The target was a PE domain-containing protein from Saccharomonospora.

Target sequence: MVVIATVSGVTGSSDETEDVLNDREQGQALYDIVCQIVDEDDRTPAGEVERRTRAERLAEAQLHALQAIYCELRHGHDQARQHTDGMRSHANAMDKLRGALYDHGAAMGRMNGAMADHAHEMSRLGRML

Starting binder sequence: SNKSNLSKKEKKEVVKEILEILEDIEKRSRELDKVRQKLLNLVKSGASIEEITKQALIFVDAIRKFNRQTDAALARIRELHDLL

Backbone model:
Amino acid sequence: MVVIATVSGVTGSSDETEDVLNDREQGQALYDIVCQIVDEDDRTPAGEVERRTRAERLAEAQLHALQAIYCELRHGHDQARQHTDGMRSHANAMDKLRGALYDHGAAMGRMNGAMADHAHEMSRLGRML
Amino acid sequence: SNKSNLSKKEKKEVVKEILEILEDIEKRSRELDKVRQKLLNLVKSGASIEEITKQALIFVDAIRKFNRQTDAALARIRELHDLL
């Protein structure tokens, strides 16, 4: 279940809308906010060092886990797009091959006709020579 | 005959050239078949779509080259026949 993309309520996989960030843009914005929260937490004064609660450390671990999940989802999306593009390229190559094989059959027909004509002329010329 | 300036010896050389052209076409056909077999072997071995696509395009180019060479060779054969 892809929960992160739906948490913000943004439908971001479309190529273009005037008011909607795509999934990558929304994910990056959320990640930047998470990074700011973690960075601000790390600035806790030294006199309060080691007073971070188990809850604060757990929250930081959850933020890092969300970061990792976001990266994996983005990577998976990019791989899926790359695969789709490969399938289209393959279909195009197969269409070109089909056309080339048709033309090849016609060329072989012309060659076979010429070979038959030449064999006939060779027989005729050989009897004359 | 006054149709051609060629002697009997020269006509035999023209016939020999035509045969050599036909043999060259057959040799090129065998080379094209090797490219076809390479594509078939990739398909049979379960190669990736990317590998099969690349080899398919190589085979298309090989077919197109063979067809051009064959048509040029047949045009040359027609010219040589006119000398006989």

All structures and effects on binding described here were computed predictions, not measurements.

## Mutant 1: I52L/F66L

In the binder's second helix, I52 grazed target H90, while F66 lay against target H104 and M108. After I52L/F66L, the predicted affinity was lower. The mutant could not be placed reliably on the target, leaving the cause unclear.

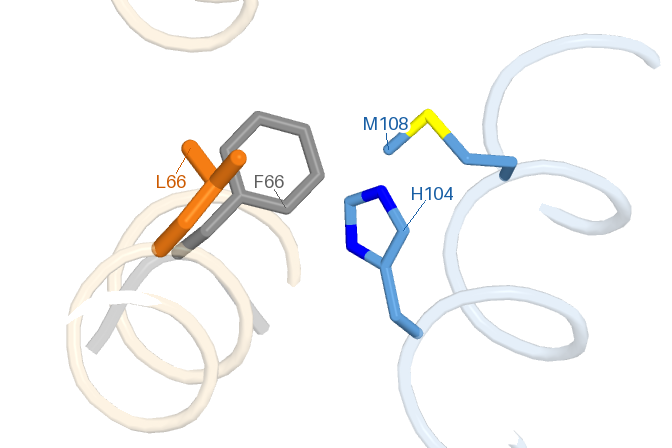
F66L near target H104 and M108, with the old side chain gray, the new one orange and target residues blue. Each close-up shows one of several predicted models, with close polar atoms joined by dashes; some don't hold up in repeat predictions, and the text doesn't count them.

## Mutant 2: F66Y/N67F

Next to binder F66, N67 hydrogen-bonded to target H104 and touched A107. The F66Y/N67F mutant was predicted to bind less avidly than the parent, the best design so far. Its placement was uncertain, but phenylalanine could not have kept that hydrogen bond.

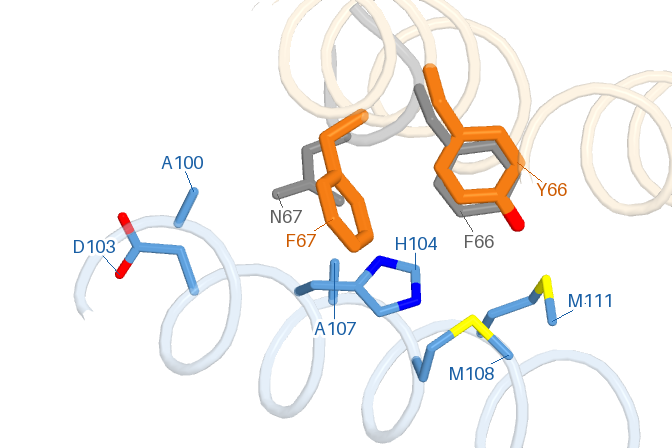
F66Y/N67F laid onto the parent's pose, near target H104, A107 and M108.

## Mutant 3: R30K/V43I

R30 and V43, in the binder's first helix, had no lasting target contact. R30K/V43I was likely on par with the parent, which was retained. Both mutations preserved side-chain character and stayed clear of the interface.

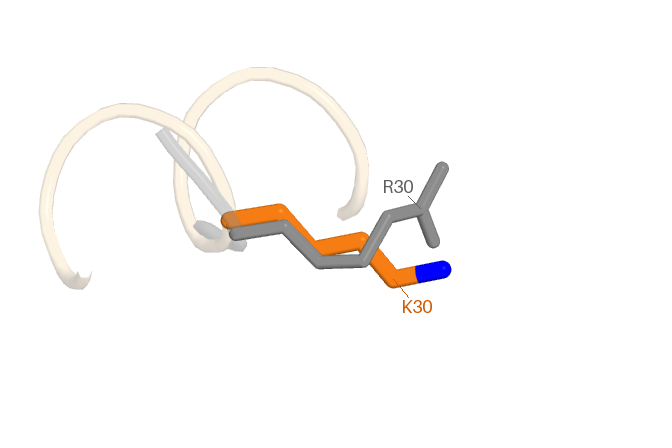
R30K, with no target residue near enough to draw.

## Mutant 4: I49L/T53H

Binder I49 rested on target M87 and H90, and T53 hydrogen-bonded to H90. After I49L/T53H, the computed affinity was much lower. No dependable pose emerged; histidine may have been too bulky to reproduce threonine's close fit.

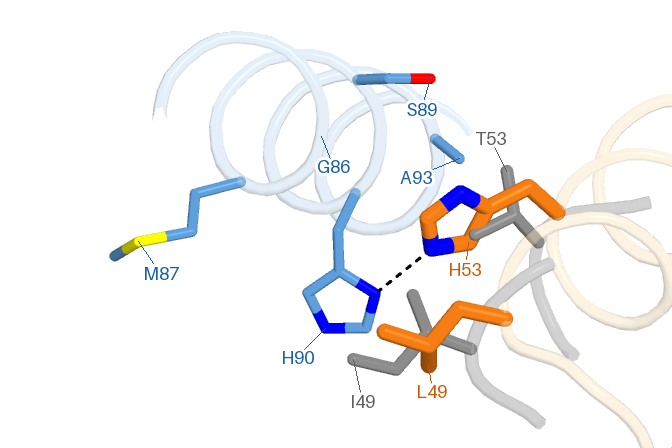
I49L/T53H near target M87 and H90.

## Mutant 5: L32S/N67S

Binder L32 only brushed target H104, the hydrogen-bond partner of N67. The L32S/N67S mutant was expected to bind far less avidly than the parent. Its binding mode was unresolved, though two shorter side chains may have left H104 poorly supported.

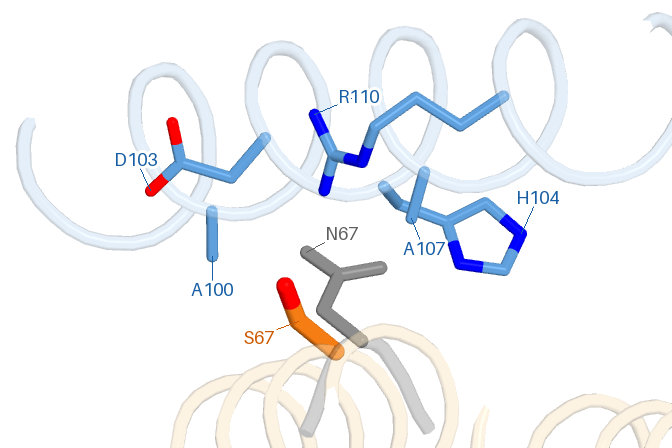
N67S near target H104 and A107.

## Mutant 6: L57N/D71M

Binder L57 covered target A93, and D71 formed a salt bridge with target R110. L57N/D71M was likely a poorer binder than the parent. The model found no convincing arrangement; losing either leucine's nonpolar surface or aspartate's charge could have been responsible.

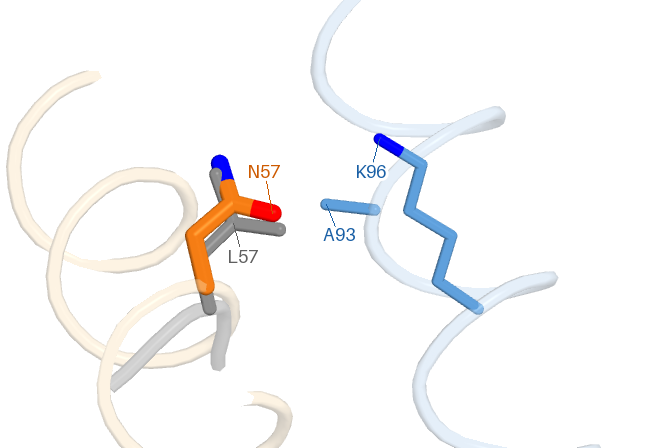
L57N near target A93 and K96.

## Mutant 7: L6D/L19E

In the binder's first helix, L6 had no stable target contact and L19 skimmed target H118. After L6D/L19E, the predicted affinity was higher, and this mutant became the parent. D6 remained off the interface, whereas E19 leaned against H118 and hydrogen-bonded to it. A carboxylate plausibly suited the polar ring, although its contribution was not isolated.

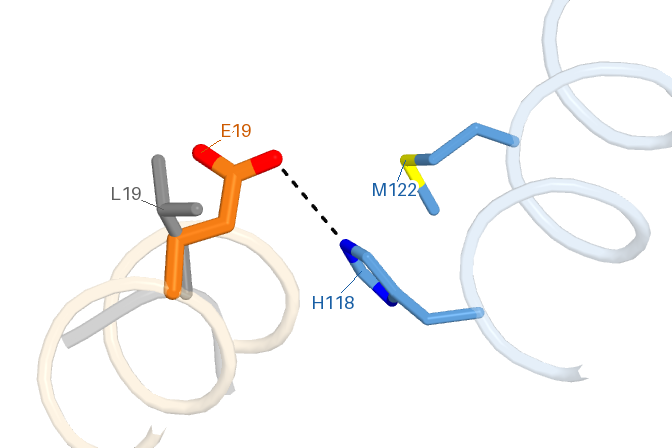
L19E near target H118 and M122.

## Mutant 8: K11Y/I63Y

Binder K11 lightly touched target L125, while I63 nestled among target A100, L101 and H104. The K11Y/I63Y mutant was predicted to bind far less avidly than the parent. It had no trustworthy pose, but tyrosine may have overfilled the space that isoleucine occupied.

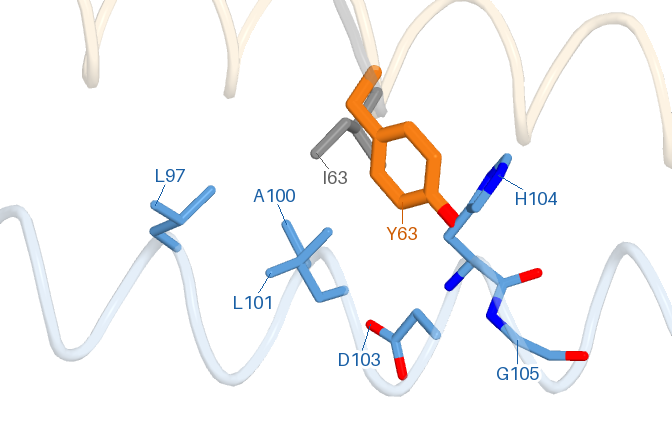
I63Y laid onto the parent's pose, near target A100, L101 and H104.

## Mutant 9: N67D/T70D

Binder N67 still engaged target H104 and A107, while T70 had no consistent contact in this parent. N67D/T70D was likely a better binder, and both mutations were carried forward.

D67 preserved asparagine's contacts, including the hydrogen bond, and D70 grazed target M108 and M111. Binder L22 shifted from target H118 to M115, L74 reached target A114, and E19 lost its hold on H118. Added negative charge near target H104 and R110 may have helped, though neither aspartate formed a salt bridge.

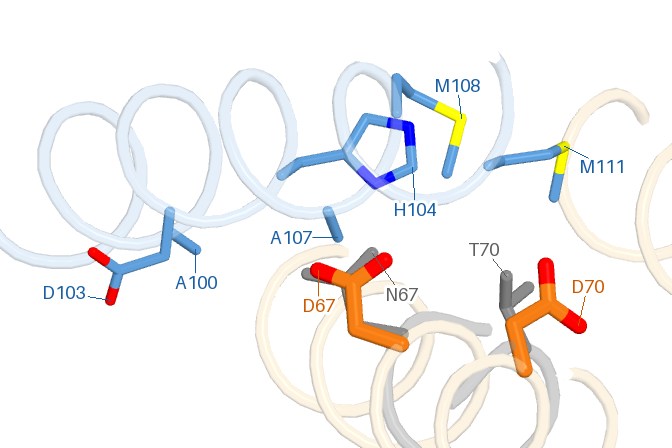
N67D/T70D near target H104, A107, M108 and M111.

## Mutant 10: L32Q/F59L

Binder L32 sat at the edge of target H104, and F59 lay against target L97. After L32Q/F59L, the computed affinity was about the same, so the parent stayed. Both replacements kept those contacts, although binder F66 lost target H104 and M108. Leucine apparently supplied enough nonpolar surface for L97.

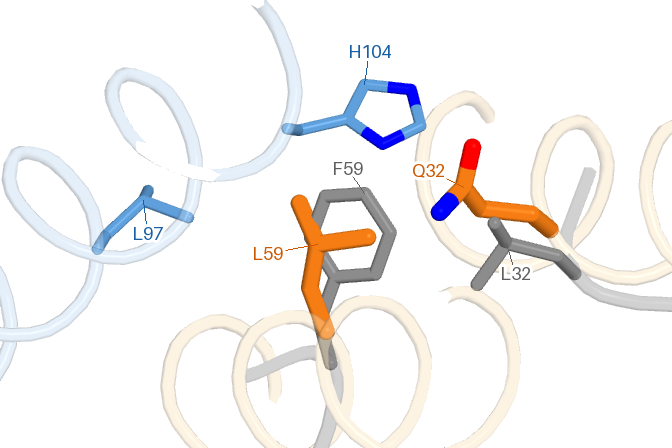
L32Q/F59L near target L97 and H104.

## Mutant 11: I52S/V60E

Binder I52 had marginal contact with target H90, while V60 spanned target K96, L97 and A100. The I52S/V60E mutant was expected to bind about as well as the parent and was not kept. S52 still grazed H90, and E60 retained K96 and L97, without a salt bridge. Binder R64 picked up target A100 and D103, perhaps offsetting contacts lost by binder K8 and F66.

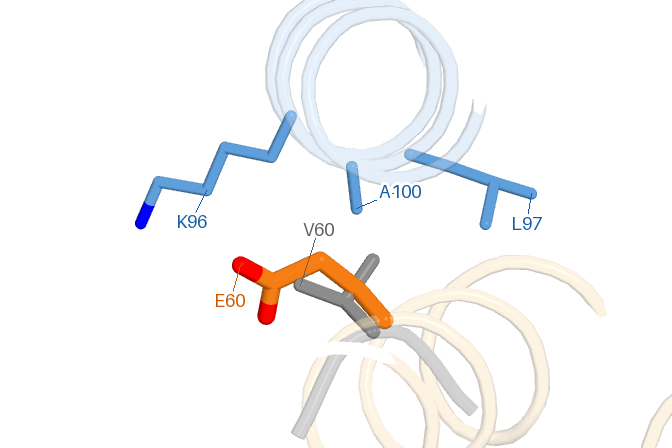
V60E near target K96, L97 and A100.

## Mutant 12: K8V/D67Y

Binder K8 touched target L129, and D67 held the hydrogen bond to target H104. K8V/D67Y was likely a much poorer binder than the parent. No reliable complex was modelled. As with phenylalanine earlier, a ring at position 67 may have crowded H104 and A107.

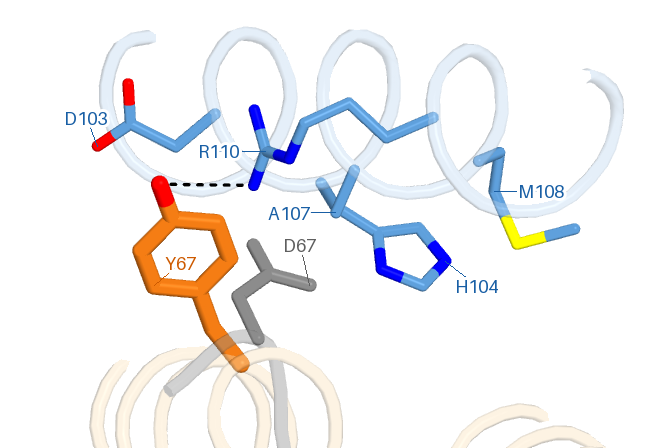
D67Y near target H104 and A107.

## Mutant 13: L57Y/H81Y

Binder L57 rested on target A93, while H81 hydrogen-bonded to target H118 and touched E121. After L57Y/H81Y, the predicted affinity was much lower.

Both tyrosines kept those contacts and added hydrogen bonds, Y57 to target N92 and the S89 backbone, and Y81 to the H118 backbone. Binder I18, V60 and L84 each lost an interaction, but the contacts did not explain so large a decline.

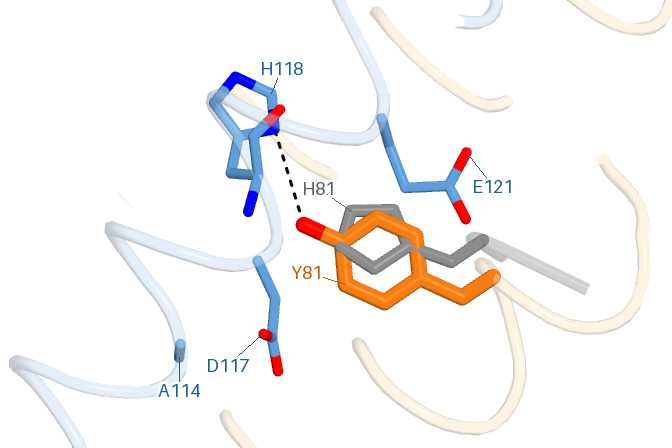
H81Y near target H118 and E121.

## Mutant 14: A56V/F66T

Binder A56 scarcely reached target M94, whereas F66 lay across target H104, M108 and M111. The A56V/F66T mutant was predicted to bind more avidly and became the parent.

V56 fitted against target A93, M94 and L97, T66 made no steady contact, and binder R64 gained a salt bridge to target D103. Valine probably filled a hydrophobic patch that alanine had left open, though the two mutations were not tested separately.

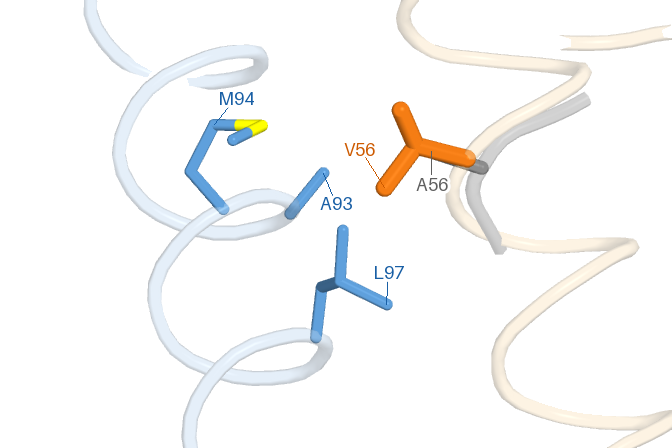
A56V near target A93, M94 and L97.

## Mutant 15: V56D/F59I

Binder V56 and F59 both touched target L97, with V56 also covering A93 and M94. V56D/F59I was likely a much poorer binder than the parent. I59 kept its contact, but D56 only skimmed the patch, and the R64 salt bridge disappeared. Placing a charge against nonpolar side chains was the likeliest cost.

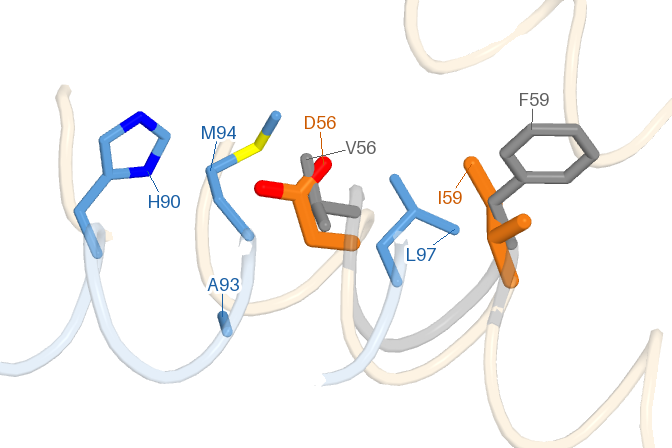
V56D/F59I near target A93, M94 and L97.

## Mutant 16: V15M/I49Q

Binder V15 met target M122, and I49 met target M87 and H90. After V15M/I49Q, the computed affinity was about the same, and the parent stood. M15 retained M122, while Q49 kept H90 and traded M87 for a hydrogen bond to the target G86 backbone. That bond may have compensated for the lost packing.

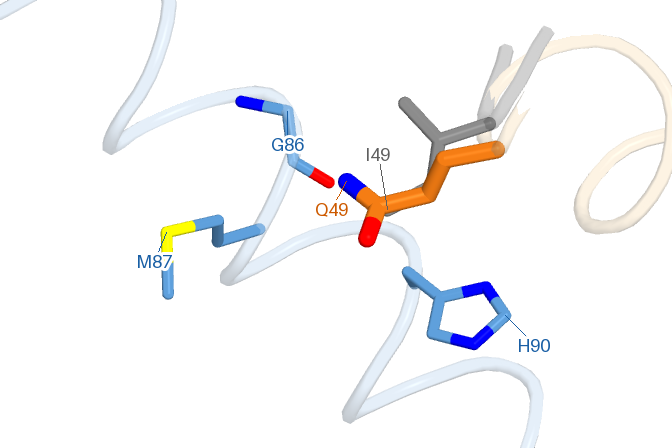
I49Q near target G86, M87 and H90.

## Mutant 17: V56R/R64K

Binder V56 occupied the target's A93, M94 and L97 patch, while R64 touched target A100 and paired with D103. The V56R/R64K mutant was expected to bind less avidly than the parent. R56 reached only M94, K64 disengaged, and binder T53 lost target H90. The patch again seemed unsuited to charge, although the missing salt bridge could also have mattered.

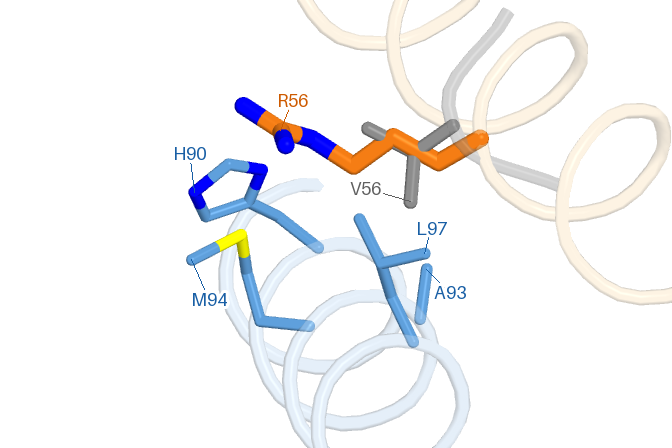
V56R near target H90, A93, M94 and L97.

## Mutant 18: I63A/L84I

Binder I63 sat against target A100 and H104, and the terminal L84 brushed target M122, R124 and L125. I63A/L84I was likely a poorer binder than the parent. I84 made a backbone hydrogen bond to R124, but A63 lost its contacts, suggesting that alanine was too short for this site.

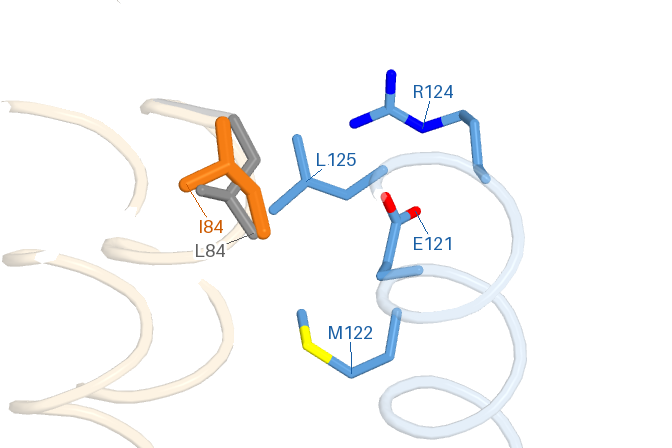
L84I near target M122, R124 and L125.

## Mutant 19: K11F/D67S

Binder K11 grazed target L125 and M128, while D67 engaged target H104 and A107. After K11F/D67S, the predicted affinity was much lower. F11 settled against L125, and S67 kept the H104 hydrogen bond but lost the surrounding packing. That bond alone may have been insufficient, although a ring at position 11 had also accompanied an earlier large decline.

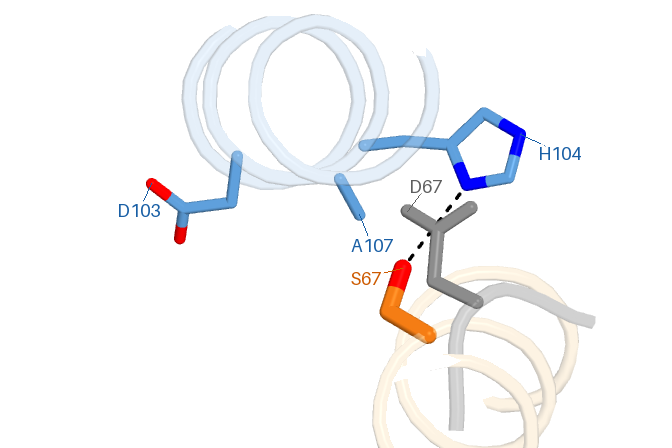
D67S near target H104 and A107.

## What the predictions favored

The best design was mutant 14, carrying L6D/L19E/A56V/F66T/N67D/T70D. Its interface was modelled with confidence, and it was predicted to bind far better than the starting design.

Final binder sequence: SNKSNDSKKEKKEVVKEIEEILEDIEKRSRELDKVRQKLLNLVKSGASIEEITKQVLIFVDAIRKTDRQDDAALARIRELHDLL

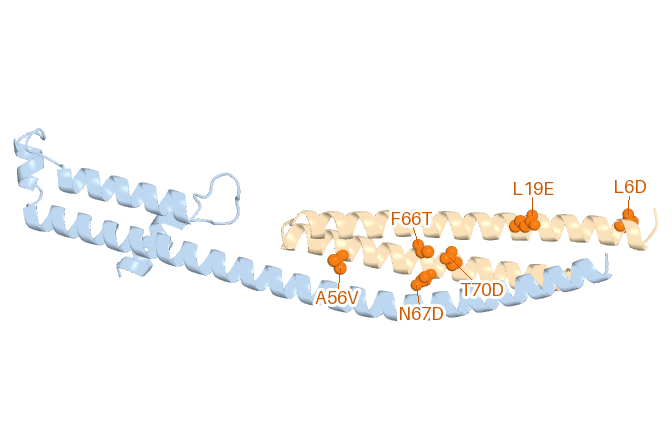
The whole final complex, with the target pale blue, the binder pale orange and side chains that differ from the start as orange spheres.

The binder's second helix carried most of the interface. The predictions favored a compact hydrophobic residue at 56 for target A93, M94 and L97, with leucine at 57, phenylalanine or leucine at 59, and isoleucine at 63. Binder V15, I18, L22, I25 and L74 covered the stretch from target M111 to M122.

Polar contacts ran alongside this packing. Binder T53, D67 and H81 hydrogen-bonded to target H90, H104 and H118, respectively, while binder R64 and D71 paired with target D103 and R110. Positions 49, 52 and 60 tolerated polar replacements, and 66 did not need a ring.

Because mutations came in pairs, individual effects remained inferences. With that caution, the predictions favored avoiding charge at 56, serine at 67, alanine at 63, and aromatic rings at 11, 53, 57, 63 and 67.